# Side-chain swaps in a minibinder against a PTS IIA protein

Target, the cellobiose-specific PTS system IIA component from Halanaerobiales: MSSEEIIFTIITEAGNAKGIAFEALGLAREGKFEEAEAKLKECNQFFHKAHDIQTELITKEAQGEKTEVGILMVHAQDHLATATLTKDLVTEMIKMQKEIHDLRKAGDC

Starting binder, 94 residues: QASSSPRSAALDAISKSLVSNAVRVLRQRGFDEEAEELLREARRLPSETIMRYIFDLRRESKDPRLADAFPVTSPDDAPIYEALFERMLRRAQQ

Predicted complex (target, then binder):
């Protein structure tokens, strides 16, 4: 992959992962937990596409192959970092939504 | 037997991801029919064609909701993302 393809792919896949993670949270807030879980699986698929590219770059550099790094590559890495955090936070927020939902159901009786 | 240069597998994967995000944004913003059409066209059209169609939707739209639908990141990234796409296309068309 060329430098441009790498940068474009990381931004695209990280952006997809972030958007899908927020959709999953929205579904969980509506009590649609099975749909939220399916969205988290989809989020992870896009996240891993971006993460695997980063892993390959790191592996190549550890093997002695230099990677050209410009501002756009740094920006792409920022998107990957924010996608990682978003995915992890949304995962925990969905667990919290399940607990809140279960407590409300128990209290309604 | 003579085959043209194959398109980059990375470009095809990028195209699928771009379509997926564009469809999600279109649905979120009330353009459900446009989202379904994009899905149908993406099955028929080459990766470069469908990606250009998506960027042209943003560029040519008078609707701010669609103009902001450049499709994977914030509106602040849209010019950067489009410039990268054009560079990728030039290299693929060598």
């Amino acid at each position: 992959m060329s430098s441009e393809e790498i940068i474009f792919t990381i931004i695209t896949e990280a952006g997809n992962a972030k958007g899908i993670a927020f959709e999953a949270l929205g579904l969980a807030r509506e009590g649609k937990f099975e749909e939220a879980e399916a969205k988290l699986k989809e989020c992870n698929q896009f996240f891993h596409k971006a993460h695997d590219i980063q892993t390959e770059l790191i592996t190549k550099e550890a093997q002695g192959e230099k990677t050209e790094v410009g501002i756009l590559m740094v920006h792409a890495q920022d998107h990957l970092a924010t996608a990682t955090l978003t995915k992890d936070l949304v995962t925990e927020m969905i667990k919290m939504q399940k607990e809140i939902h279960d407590l409300r159901k128990a209290g309604d009786c | 037997q003579a085959s043209s240069s194959p398109r980059s597998a990375a470009l095809d994967a990028i195209s699928k991801s771009l379509v997926s995000n564009a469809v999600r944004v279109l649905r979120q913003r009330g353009f459900d029919e446009e989202a379904e059409e994009l899905l149908r066209e993406a099955r028929r059209l080459p990766s470069e064609t469908i990606m250009r169609y998506i960027f042209d939707l943003r560029r040519e739209s008078k609707d701010p909701r669609l103009a902001d639908a450049f499709p994977v990141t914030s509106p602040d990234d849209a010019p950067i993302y489009e410039a990268l796409f054009e560079r990728m296309l030039r290299r693929a068309q060598q």

The site is mainly helical. The starting binder's helices 1, 3 and 4 converge on target F8, with polar contacts around it to target E4, T12, E13, N16, E23, H75 and H79.

Every verdict on binding comes from a prediction, so structures and outcomes alike are computed rather than measured. Each mutant carries swaps in the binder and is compared with the reference, the best design so far.

## 1. A13->E/L84->N

What happens with an acid in helix 1 and an amide in helix 4?

The calculation disfavors the pair and finds no reliable placement. Binder A13 has no stable contact, while L84 rests against target E4 and I7. Losing that nonpolar cover may hurt, but neither swap is isolated.

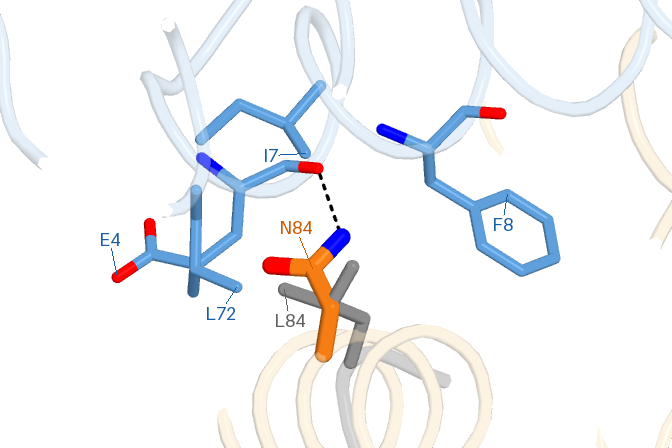
L84->N near target E4, I7 and F8, with the old side chain gray, the new one orange and target residues blue. Each close-up shows one of several predicted models, with close polar atoms joined by dashes; some don't hold up in repeat predictions, and the text doesn't count them.

## 2. S17->T/D77->T

Can threonine stand in for two hydrogen-bonding residues?

This mutant is disfavored, and its position is uncertain. In the reference, S17 hydrogen-bonds to target E13, and D77 to target H75 and H79. Threonine adds a branch at the first site and removes a charge at the second; either could matter.

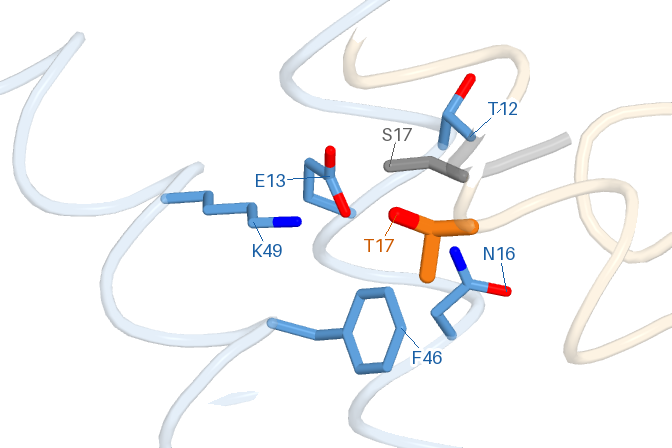
S17->T laid onto the reference pose, near target T12, E13 and N16.

## 3. D77->Y/R91->H

How do rings fare in place of two charges on helix 4?

The calculation disfavors them, leaving the binding mode unresolved. The swaps remove the carboxylate that meets target H75 and H79 and the arginine that forms a salt bridge with target E4.

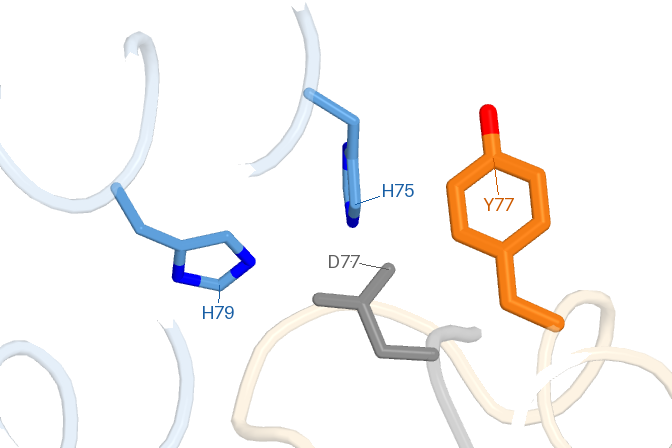
D77->Y beside target H75 and H79.

## 4. R24->F/R87->Y

What if two arginines become aromatic?

The result is disfavored, with no dependable complex. Binder R24 forms a salt bridge with target E23, and R87 with target E4. Neutral rings cannot supply either charge pair, a plausible cost.

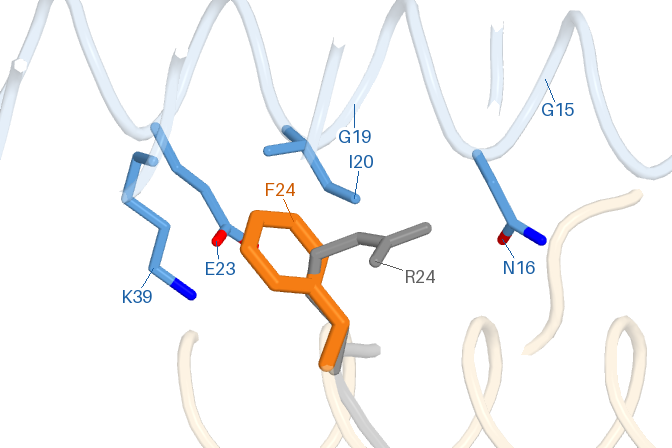
R24->F laid onto the reference pose, near target N16, I20 and E23.

## 5. R24->I/F55->I

Does isoleucine suit these positions in helices 1 and 3?

The calculation disfavors the combination and cannot place it reliably. Isoleucine lacks the polar tip that R24 offers target N16 and E23, and the ring that F55 sets against target F8. Their separate effects are unknown.

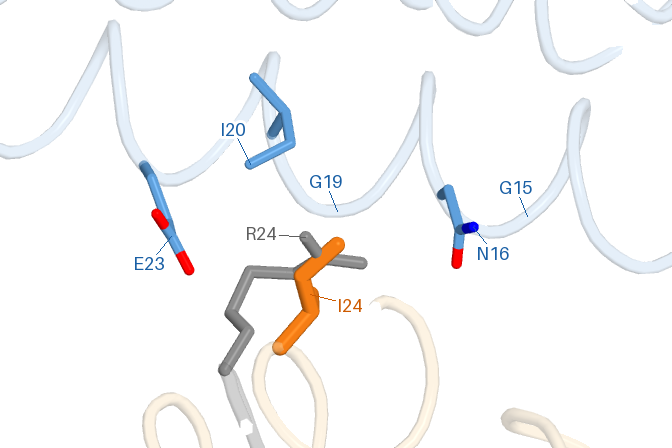
R24->I near target N16, I20 and E23.

## 6. M51->L

What does exchanging one hydrophobic residue for another do in helix 3?

Even this conservative swap is disfavored, and the docking becomes uncertain. Binder M51 lies against target F8, perhaps fitting there in a way that shorter, branched leucine cannot.

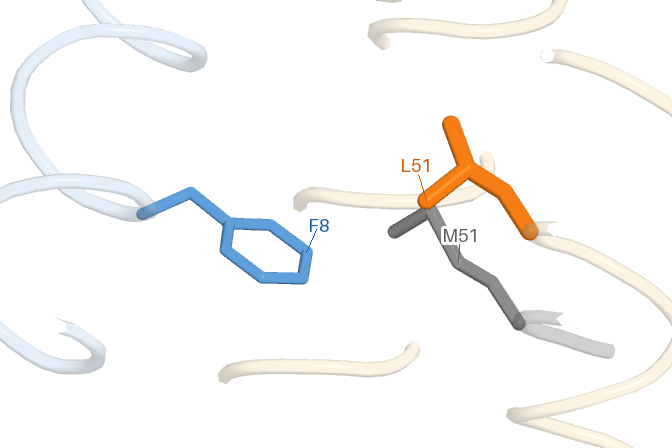
M51->L beside target F8.

## 7. T73->G

How much does this loop side chain matter?

The calculation rates the mutant about level, so the reference stays. Glycine gives up the contact T73 makes with target H79, while binder Q28 gains one with target E23. The threonine seems dispensable here.

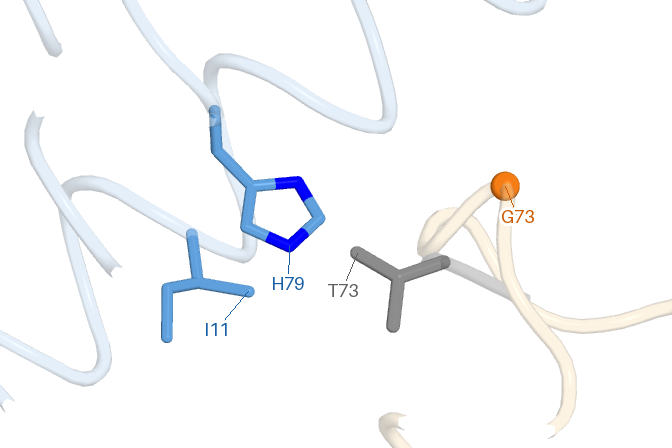
T73->G near target I11 and H79.

## 8. A13->H/R91->Y

What follows from adding rings to helices 1 and 4?

This pair is disfavored and yields no trustworthy arrangement. Histidine adds bulk where binder A13 has no lasting contact, and tyrosine cannot reproduce the R91 salt bridge to target E4. Either may be responsible.

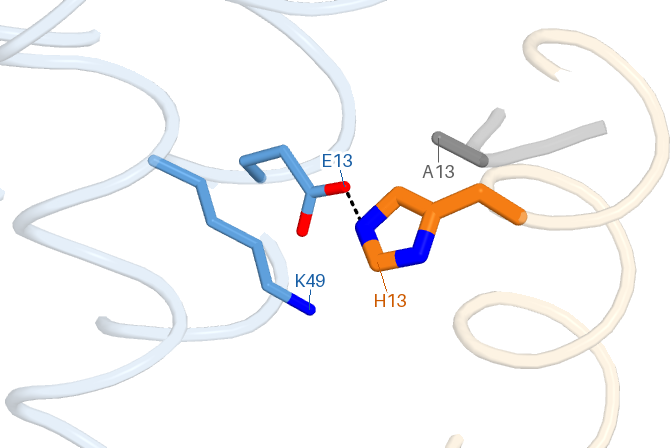
A13->H near target E13 and K49.

## 9. S17->Q/Y81->F

How does the binder take a longer polar residue at 17 and one less hydroxyl at 81?

The calculation disfavors the mutant, whose placement is unclear. Binder Y81 touches target F8 and I11 and hydrogen-bonds to T12, a bond phenylalanine cannot make. Glutamine may also crowd the space by target E13, so the cause stays open.

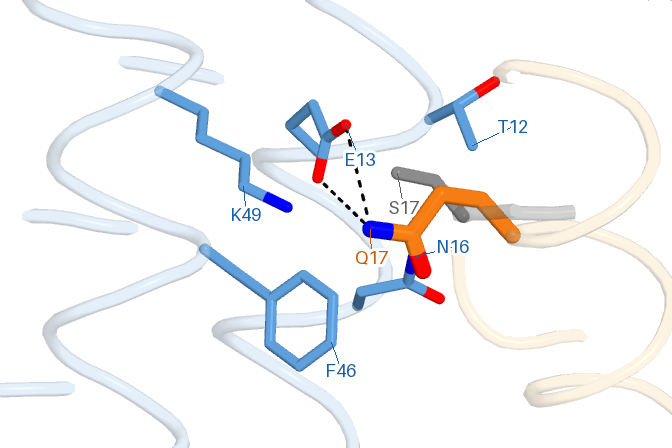
S17->Q near target T12, E13 and N16.

## 10. R87->Y

What does this swap from mutant 4 do alone?

It is disfavored by itself, again without a reliable pose. Binder R87 both leans on target E4 and pairs with its charge, which suggests that a long, positive side chain suits this spot.

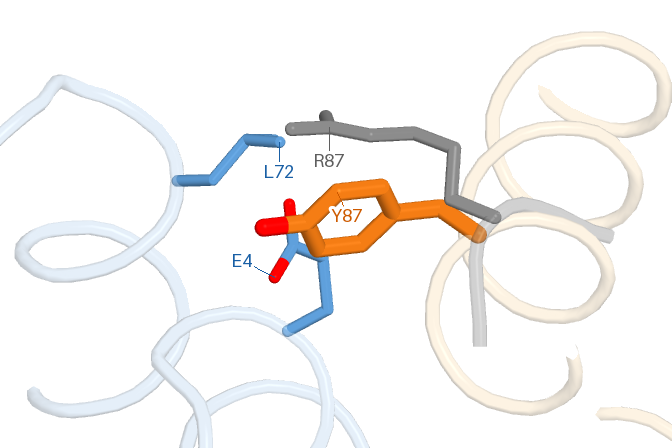
R87->Y laid onto the reference pose, near target E4 and L72.

## 11. V72->G/Y81->L

What comes of smaller residues in the loop and helix 4?

The calculation strongly favors this mutant, which becomes the reference. Binder L81 keeps tyrosine's contacts with target F8 and I11 and nestles against T12 in place of the hydrogen bond. Position 72 shifts from grazing target I11 to grazing G15, and binder Q28 reaches target E23. Leucine may fit more snugly, or glycine may relax the loop; the credit is shared.

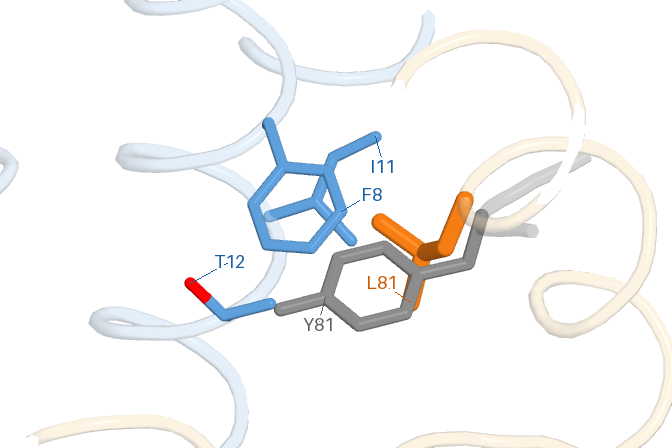
Y81->L against target F8, I11 and T12.

## 12. N21->G/L81->I

What if helix 1 loses an amide and the new leucine becomes its isomer?

The pair is strongly disfavored. Binder G21 only brushes target N16, which asparagine rests against. I81 retains target F8 and I11 but not T12, and binder R24 loses target G19. Glycine may also weaken the helix, so the branching at 81 cannot be singled out.

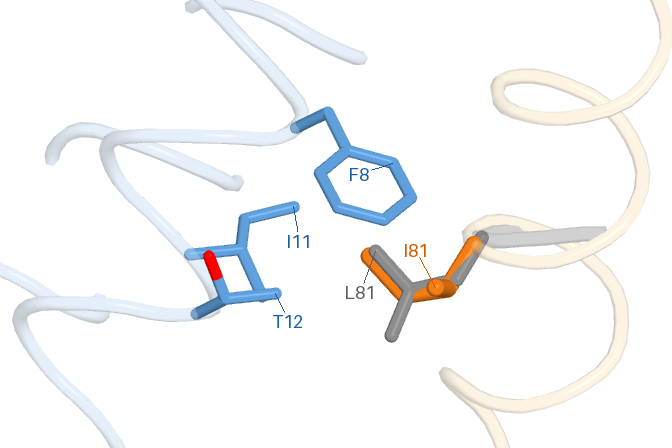
L81->I against target F8, I11 and T12.

## 13. I14->V/S17->A

How does trimming two helix 1 side chains play out?

The calculation favors it, and both swaps enter the reference. Binder V14 keeps contact with target E5 and F8, while A17 trades serine's hydrogen bond to target E13 for close contact with T12 and E13. Binder N21 gains a hydrogen bond to target N16 as R24 loses one; Q28 leaves target E23, and L81 leaves T12. Smaller residues may let the helix seat better, though neither is tested alone.

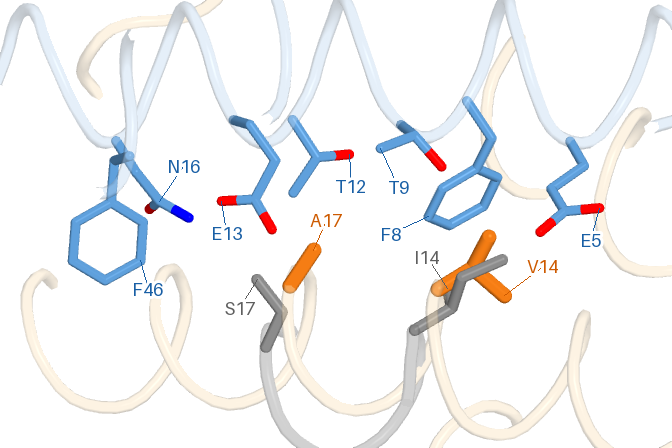
I14->V/S17->A near target E5, F8, T12 and E13.

## 14. F55->Q/R91->N

Can amides replace a ring and a charge?

They are disfavored together. Binder Q55 loses the contact with target F8, and N91 merely skims target E4, without a salt bridge. A17 also leaves target T12 and E13. Gains by binder R24, L81 and F85, at target N16, T12 and F8 respectively, apparently do not compensate.

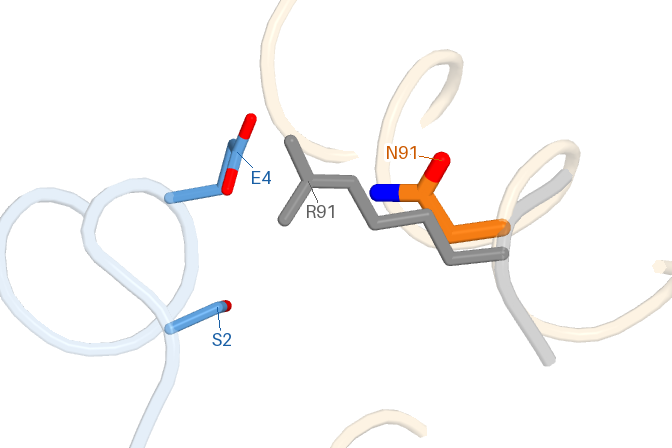
R91->N near target S2 and E4.

## 15. P6->S

Does a swap early in helix 1 register?

The calculation favors it, making this the new reference. Neither proline nor serine holds a contact with the target, though binder N21 now touches target T12. The contacts do not explain the gain well; an indirect effect on the helix is possible.

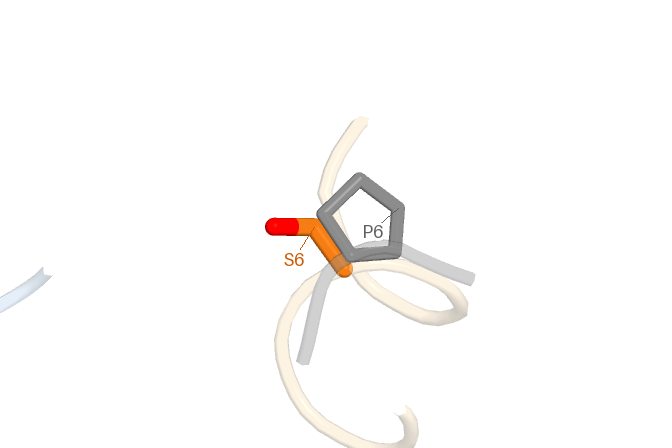
P6->S, with no target residue close enough to draw.

## 16. S20->Q

What does a longer side chain do beside target F46?

This swap is disfavored. Both residues touch target F46. Binder D77 gains contact with target I11 and a hydrogen bond to H75, but N21 loses target T12. The extra length may nudge helix 1 out of place.

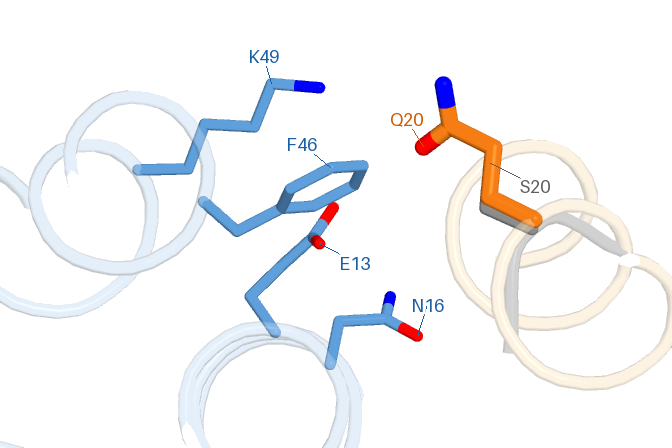
S20->Q near target N16, F46 and K49.

## 17. S20->Q/D56->E

Does lengthening an acid in helix 3 alter that picture?

The calculation disfavors this mutant too. Binder position 56 has no stable target contact with either acid, and the other changes repeat those of mutant 16, pointing to glutamine as the likely cost.

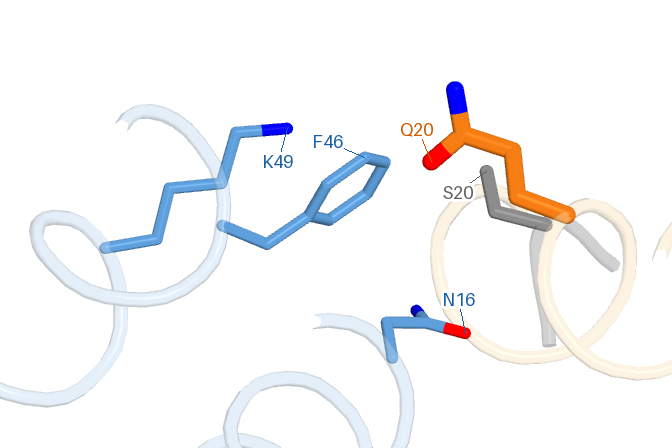
S20->Q near target N16, F46 and K49 in the double mutant.

## The final design and what the target wants

The best design is mutant 15, carrying P6->S/I14->V/S17->A/V72->G/Y81->L: QASSSSRSAALDAVSKALVSNAVRVLRQRGFDEEAEELLREARRLPSETIMRYIFDLRRESKDPRLADAFPGTSPDDAPILEALFERMLRRAQQ

The calculation strongly favors it over the start and models its interface with confidence.

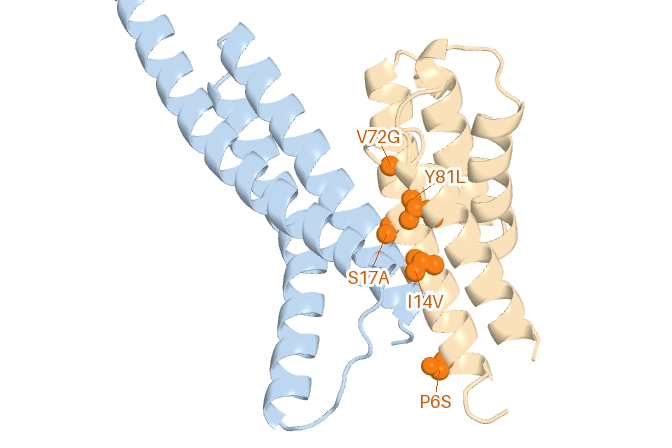
The final complex, with the target pale blue, the binder pale orange and side chains that differ from the start as orange spheres.

The predictions favor a hydrophobic cluster around target F8, built from binder V14, L18, M51, F55, L81, L84 and M88. Shape appears to matter, since leucine at 51 is disfavored even alone.

Along helix 1, they favor small residues at binder 17 and 20, facing target T12, E13 and F46, and serine over proline at 6. The preferred design also keeps N21 hydrogen-bonded to target N16, R24 reaching across target G19, I20 and E23, D77 bonded to target H79, and R87 paired with target E4.

The clearest swaps to avoid are M51->L, R87->Y and S20->Q, each disfavored alone. Polar residues in the F8 cluster and loss of charge at binder 24, 77 or 91 also look unfavorable, but that evidence comes only from paired swaps.